# Fitting a minibinder to an acyl carrier protein

The starting design is a helical minibinder of 78 residues that rests its first and third helices against an acyl carrier protein from Actinomycetes. All structures and binding changes here are computed, not measured in the lab.

Target: MTETEFKQALAEFATKTADELAMTDDLAEVGVDSIAVYEFLMTVEDRTGAKSAEVDDKVASVQDLFDAVLEASERQNA

Starting design: SPGERRRMIAEAKGIVDRGYRLIGRLEAEGNPKVAADIARLRELVEQAERAVEDHPRFDALERQAFALIRRMRAKRRQ

This is the structural model for those sequences.
Amino acid sequence: MTETEFKQALAEFATKTADELAMTDDLAEVGVDSIAVYEFLMTVEDRTGAKSAEVDDKVASVQDLFDAVLEASERQNA
Amino acid sequence: SPGERRRMIAEAKGIVDRGYRLIGRLEAEGNPKVAADIARLRELVEQAERAVEDHPRFDALERQAFALIRRMRAKRRQ
């Protein structure tokens, strides 16, 4: 999943469009709440086959969420 | 302020709508490992819907729903 594809999917749950989202944005500030994170992760899993990105309290930014998605994809392929 | 209260209620309603959407997706998957959990999640979302103007109660229900969703995700990974 590319950064562009990631932002397009995340924007469905945010108050910004994909073009407006910055990787440094705080998830809470862009309206991505805890349910939104879970729904987003299910959507990513459906599209990529990568399962179970680990999202804990340390995941606060758009970049943090993207890193979690990439890590889950790498773990599945390892 | 009246604007902040309206924003908080709208945010709560948005959370409820996403909760019902998640339930619909989970039901479509048809995974028997989480069938009882889906029923419990629906109960929590219905209670949260009735509590959209009662912030402390809504927060407590939201936390319970999020914990349940995490357990359901773990079962799907198995």

On binder helix 1, R18 and R25 form salt bridges with target D33 and D46, while L22 and L26 lean on target E39 and M42. On helix 3, F66 covers target S34 and I35, I69 and R73 meet target Y38, and R76 and R77 pair with target E45 and E54.

## The target's M42 patch and its charged rim

Binder I15 grazes target D33 and I35, while R73 touches target Y38 and hydrogen-bonds to the A53 backbone. Do I to K at position 15 and R to F at position 73 damage the interface?

Prediction: No, binding likely benefits greatly, and both substitutions carry forward. K15 stays peripheral, while F73 lies against target Y38 and M42. An aromatic ring plausibly suits that nonpolar patch, though the trial cannot separate the two changes.

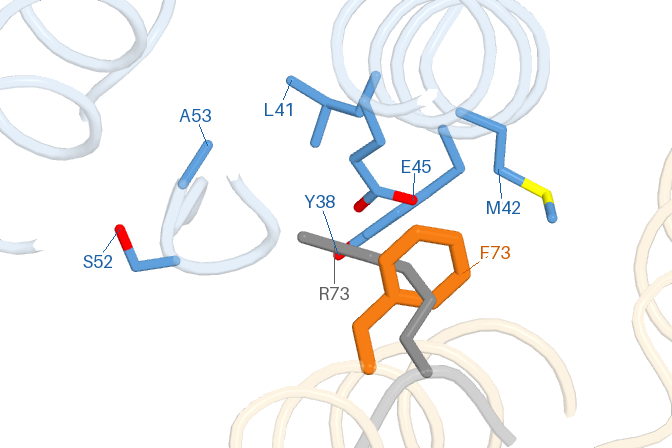
R to F at position 73, old side chain gray and new orange, with target residues including Y38 and M42 in blue. These views use one predicted model apiece and draw its polar contacts as dashes; only those that persist from model to model count as bonds in the text.

Binder R25 reaches target E39, M42, T43 and D46, and E29 pairs with target K51 near E45. Does combining R to H at position 25 with E to F at position 29 help, hurt or make no difference?

Prediction: It hurts badly, and no reliable bound arrangement emerges. Removing salt bridges at both positions may be too costly.

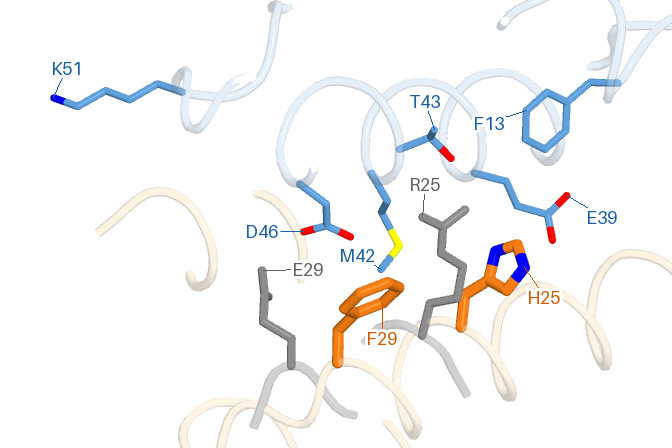
R to H at position 25 and E to F at position 29, near target M42, D46 and K51.

Binder R70 skims target Y38 and V55, and R76 pairs with target E45. With R to I at position 70 and R to P at position 76, is this a poorer binder than the best design so far?

Prediction: Yes, a much poorer one, with no dependable pose. Proline may disrupt helix 3 as well as removing a salt bridge.

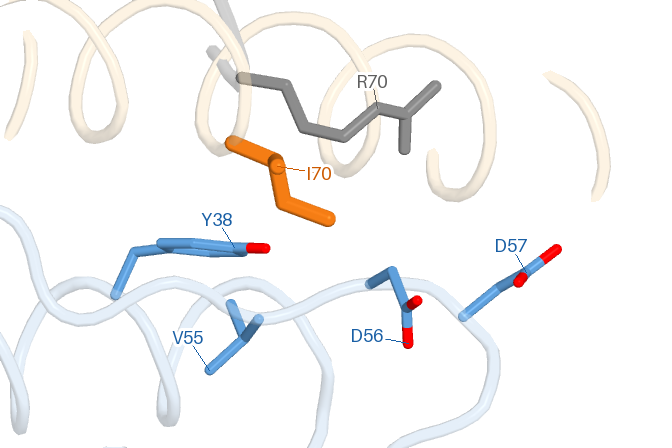
R to I at position 70, near target Y38 and V55.

## The target surface around E39 and Y38

Binder R18 pairs with target D33 and touches I35, while R25 spans target E39 to D46. With R to S at position 18 and R to A at position 25, does binding match, exceed or fall short of the best design so far?

Prediction: It exceeds it, and both substitutions stay. S18 hydrogen-bonds to target D33 and touches I35, and A25 rests on target M42. Small residues may let helix 1 sit more snugly. The salt bridge from position 25 appears dispensable, so its loss alone is unlikely to explain the histidine trial.

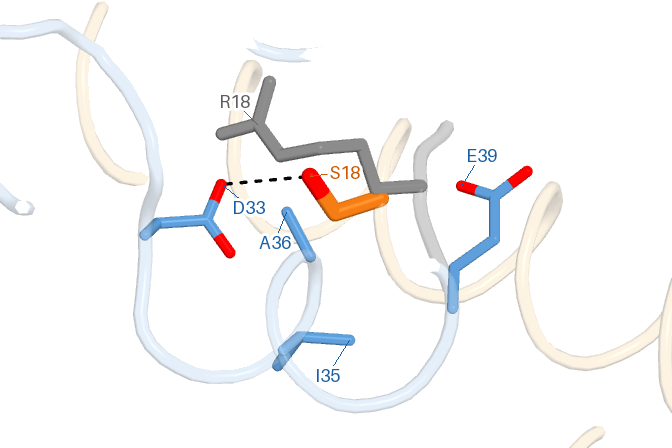
R to S at position 18, near target D33, I35 and A36.

Binder R21 forms a salt bridge with target E39, and I69 leans on target Y38. How does a variant with R to L at position 21 and I to V at position 69 rank against the best design so far?

Prediction: Far below it, without a trustworthy placement. Leucine cannot pair with a carboxylate and valine has less reach, so either could contribute.

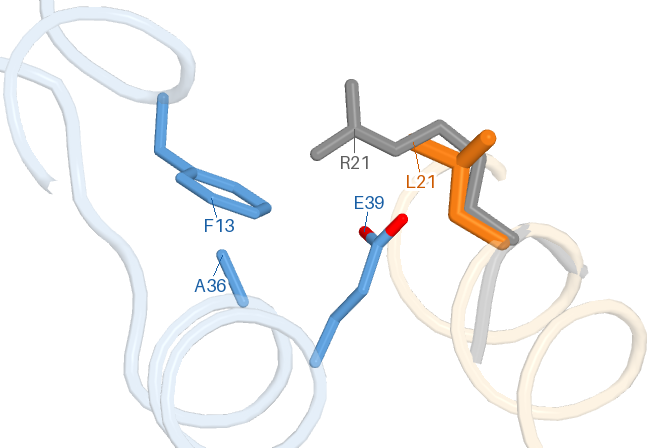
R to L at position 21, overlaid on the earlier pose near target A36 and E39.

Binder L22 nestles among target I35, Y38 and E39, and F73 covers target Y38 and M42. Do L to V at position 22 and F to L at position 73 harm the interface?

Prediction: Yes, binding likely suffers severely, and the pose is uncertain. Both side chains shrink, which may leave the area around target Y38 underfilled.

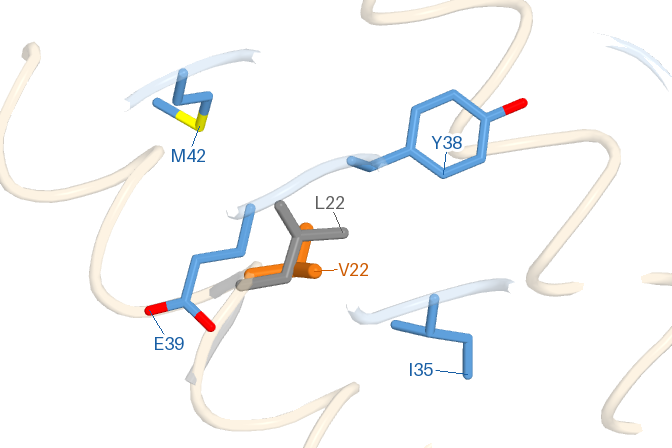
L to V at position 22, overlaid on the earlier pose near target I35, Y38 and E39.

Binder P56 has no lasting target contact, while R77 runs along the target loop from K51 to E54, pairing with E54. Are P to A at position 56 and R to A at position 77 together helpful, harmful or neutral?

Prediction: Harmful. A56 stays off the interface, and A77 touches only target K51. Lost loop contacts could matter, but so could a backbone effect at position 56.

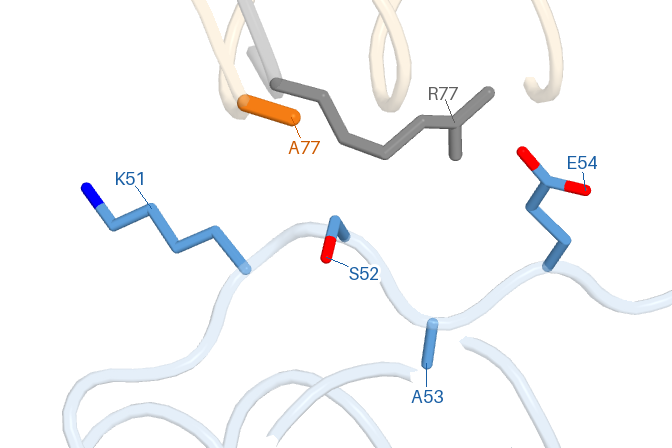
R to A at position 77, beside target K51 through E54.

Binder E29 touches target M42 and pairs with K51, and I69 meets target Y38. Do E to W at position 29 and I to Y at position 69 make a poorer binder?

Prediction: Yes, far poorer, with no convincing bound structure. The bulky rings may crowd the interface, and tryptophan cannot keep the salt bridge.

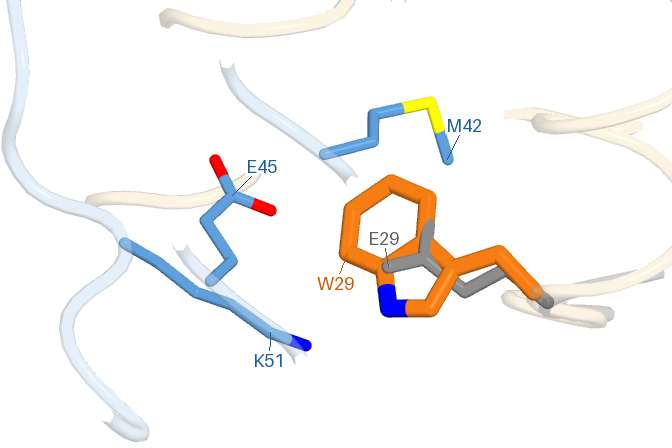
E to W at position 29, overlaid on the earlier pose near target M42, E45 and K51.

## Target S34, I35 and their surroundings

Binder A65 makes no consistent target contact, while F66 covers target S34, I35 and Y38. With A to I at position 65 and F to L at position 66, does binding match, exceed or trail the best design so far?

Prediction: It exceeds it, and both carry forward. I65 reaches target I35, L66 keeps target S34 and I35, and binder E62 gains a hydrogen bond to target S34. Two aliphatic side chains may enclose target I35 better than one ring does.

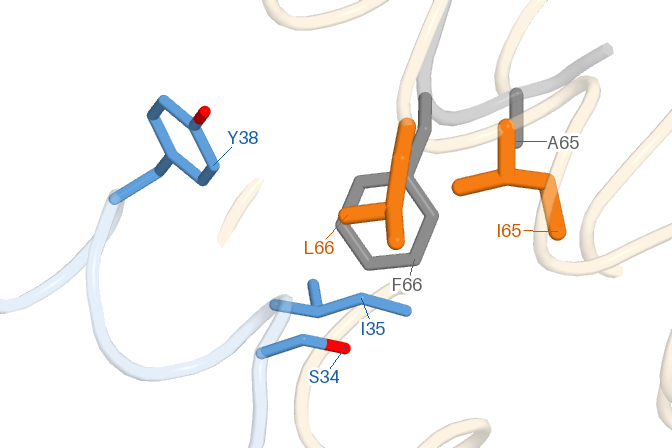
A to I at position 65 and F to L at position 66, near target S34, I35 and Y38.

Binder R21 pairs with target E39, and R70 now hydrogen-bonds to target Y38. Where do R to Y at position 21 and R to M at position 70 place a variant against the best design so far?

Prediction: Far below it. The binder shifts, leaving Y21 without a stable partner and M70 brushing target E12. The arginines' polar contacts may help hold the helices in register.

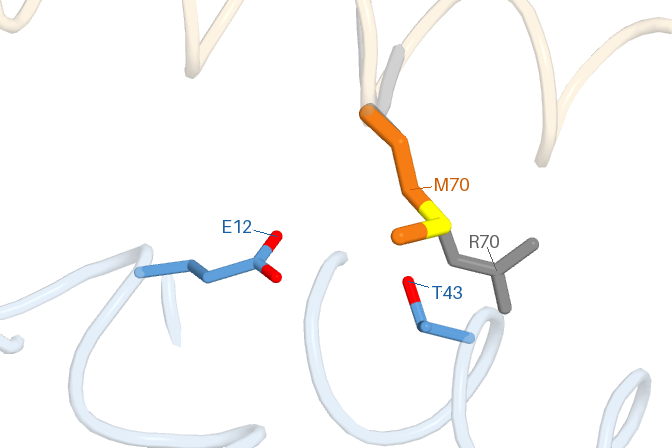
R to M at position 70, near target E12 and T43, with the old binder overlaid on the new pose.

Binder L66 contacts target S34 and I35, and F73 lies on target Y38 and M42. Do L to F at position 66 and F to D at position 73 damage the interface?

Prediction: Yes, binding likely suffers greatly. F66 regains target Y38, but D73 only grazes target S52, and binder I65 loses target I35. Since F66 features in earlier leading designs, the likelier culprit is aspartate, short and charged beside a nonpolar patch.

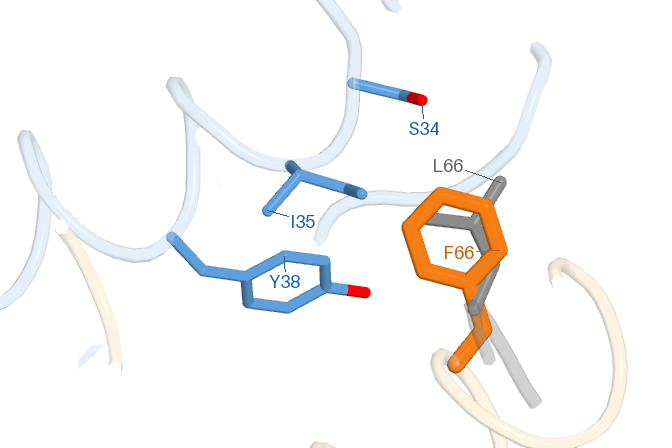
L to F at position 66, near target S34, I35 and Y38.

Binder E62 hydrogen-bonds to target S34, and R76 pairs with target E45. Do E to D at position 62 and R to E at position 76 help, hurt or change nothing?

Prediction: They hurt considerably. D62 merely skims target I35, and E76 has no steady partner. Aspartate may be too short to reach target S34, while glutamate probably repels target E45.

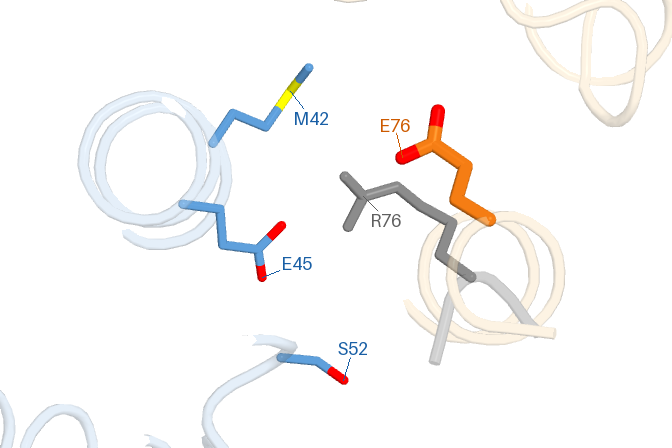
R to E at position 76, near target M42, E45 and S52.

Binder G19 lightly touches target I35, and L66 sits against target S34 and I35. Is the variant with G to L at position 19 and L to Q at position 66 a poorer binder?

Prediction: Yes, by a wide margin. Neither new residue holds a target contact, and binder S18 loses its hydrogen bond to target D33. Leucine may take up room that glycine leaves free, and polar glutamine is probably a poor cover for target I35.

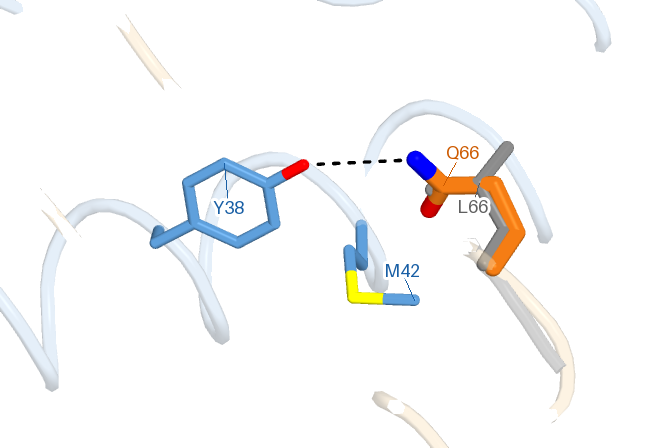
L to Q at position 66, near target Y38 and M42, with the old binder overlaid on the new pose.

## The target's flanking loops and the helix between them

Binder I69 touches target I35 and Y38, while R77 meets target S52 and pairs with E54. With I to L at position 69 and R to A at position 77, is the binding of the best design so far retained, exceeded or reduced?

Prediction: It is roughly retained, and neither substitution is kept. L69 still meets target Y38, and A77 touches target K51 and S52. The salt bridge to target E54 therefore looks optional here. The contacts do not explain why the earlier A77 variant fares worse.

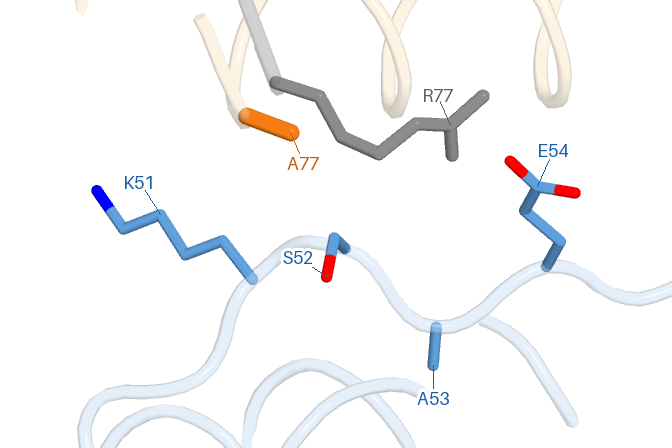
R to A at position 77, near target K51, S52 and E54.

Binder S18 hydrogen-bonds to target D33 and sits against I35 and A36, while L66 covers target S34 and I35. How do S to M at position 18 and L to H at position 66 rank against the best design so far?

Prediction: Far below it. The binder adopts a different pose, with M18 on target Y38 and E54 and H66 on target M42. Losing serine's hydroxyl and leucine's nonpolar fit may undo the original seating.

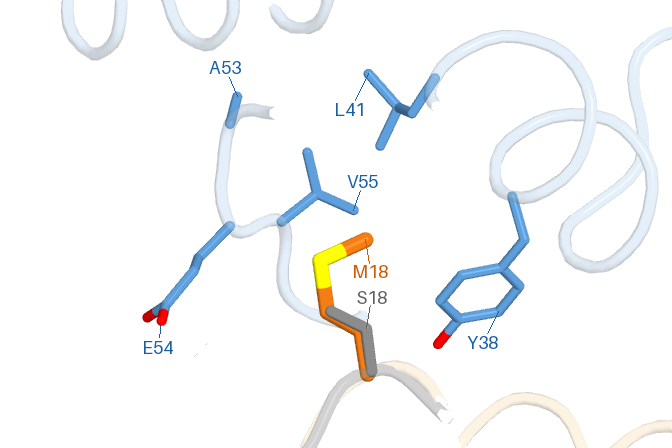
S to M at position 18, near target Y38 and E54, with the old binder overlaid on the new pose.

Binder E62 and R76 hold target S34 and E45, at opposite ends of the site. Do E to T at position 62 and R to N at position 76 weaken the interface?

Prediction: Yes, binding likely drops sharply, and no reliable pose results. Both replacements are polar, but they probably lack the reach, and at position 76 the charge, to keep those contacts.

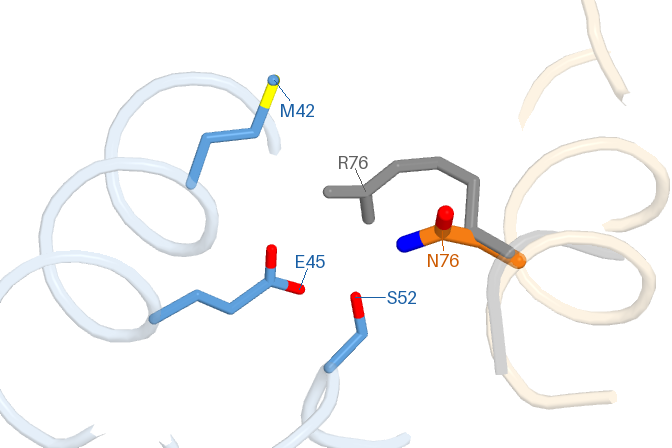
R to N at position 76, overlaid on the earlier pose near target M42, E45 and S52.

Binder I69 rests on target I35 and Y38, and R70 hydrogen-bonds to that tyrosine. Are I to Y at position 69 and R to Y at position 70 helpful, harmful or neutral?

Prediction: Very harmful. Y69 keeps the same partners, but Y70 only brushes target Y38, V55 and D56, and binder S18 loses target D33, I35 and A36. Extra bulk on helix 3 may lever helix 1 out of place.

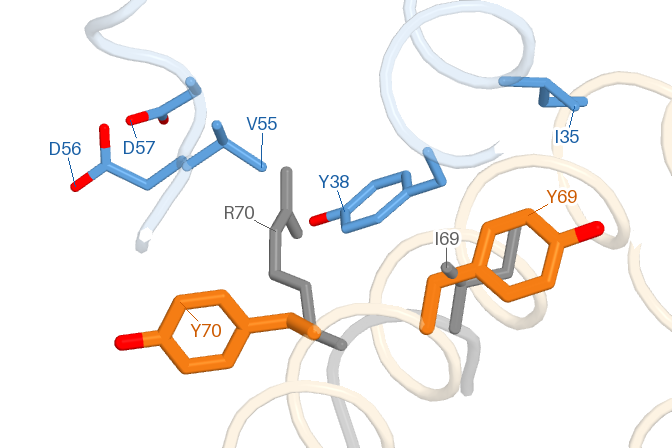
I to Y at position 69 and R to Y at position 70, near target I35, Y38 and V55.

Binder S18 sits among target D33, I35 and A36, and E29 touches target M42 near the like-charged E45. Do S to I at position 18 and E to Q at position 29 give a poorer binder?

Prediction: Yes, a far poorer one, whose placement is unresolved. Glutamine should ease the charge repulsion, so suspicion falls on the branched isoleucine, which cannot hydrogen-bond to target D33. Still, every variant replacing binder E29 fares badly.

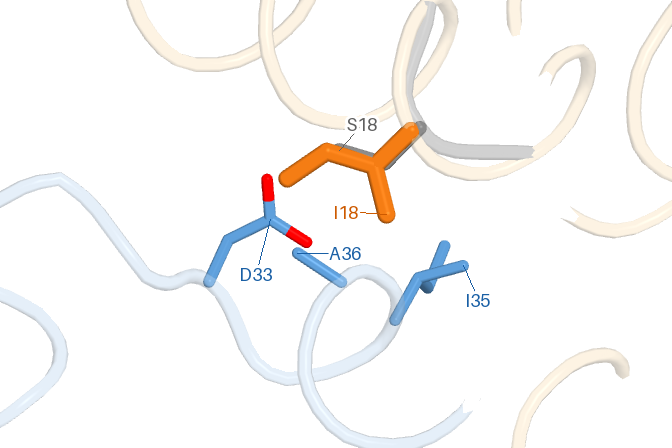
S to I at position 18, overlaid on the earlier pose near target D33, I35 and A36.

Binder L22 lies against target Y38 and E39, and I65 against target I35. With L to M at position 22 and I to Q at position 65, does binding match, exceed or fall short of the best design so far?

Prediction: It falls far short. Both new residues keep their predecessors' partners, though binder S18 loses target A36 and binder E62 loses its bond to target S34. A polar amide beside target I35 may be costly, but the contacts only partly explain so large a drop.

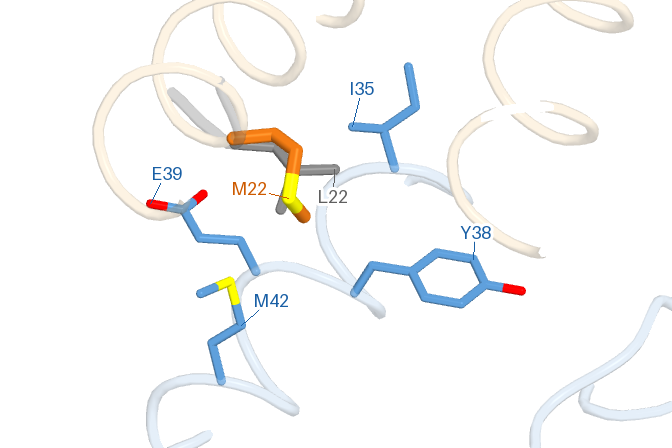
L to M at position 22, near target I35, Y38, E39 and M42.

## What this target wants from a binder

The best design overall differs from the start by K15, S18, A25, I65, L66 and F73. It has a confidently modelled interface and is predicted to bind far better than the starting design.

Final design: SPGERRRMIAEAKGKVDSGYRLIGALEAEGNPKVAADIARLRELVEQAERAVEDHPRFDALERQILALIRRMFAKRRQ

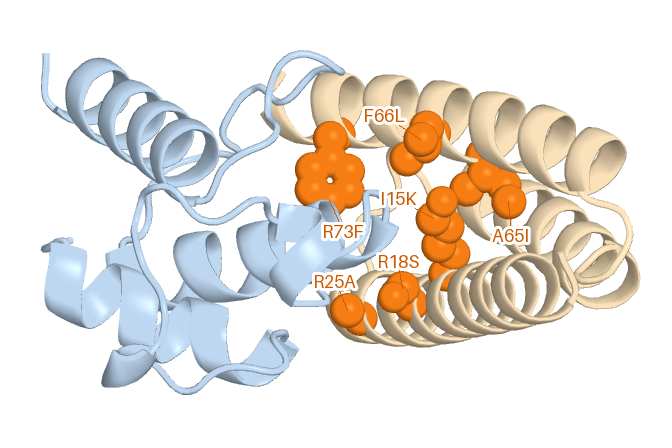
The final complex, target pale blue and binder pale orange, with side chains that differ from the start as orange spheres.

The predictions favor a nonpolar center over target I35, Y38 and M42. On the binder, that means aliphatic side chains at positions 22, 26, 65, 66 and 69, phenylalanine at 73 and a compact alanine at 25. Beside target D33, they favor a small hydrogen-bonding residue at binder position 18, with glycine next to it.

Around that center, they favor long polar side chains: binder R21 and R76 for target E39 and E45, binder R70 for target Y38, and binder E62 for target S34. Binder E29 is safest left in place, while R77 looks more negotiable.

Because the substitutions come in pairs, each preference is an inference. With that caution, the predictions argue against bulky nonpolar residues at binder positions 18 and 19, tyrosine at 69, polar residues at 65, 66 or 73, shrinking 22 and 73 together, and giving up the positive charge at 21, 70 or 76.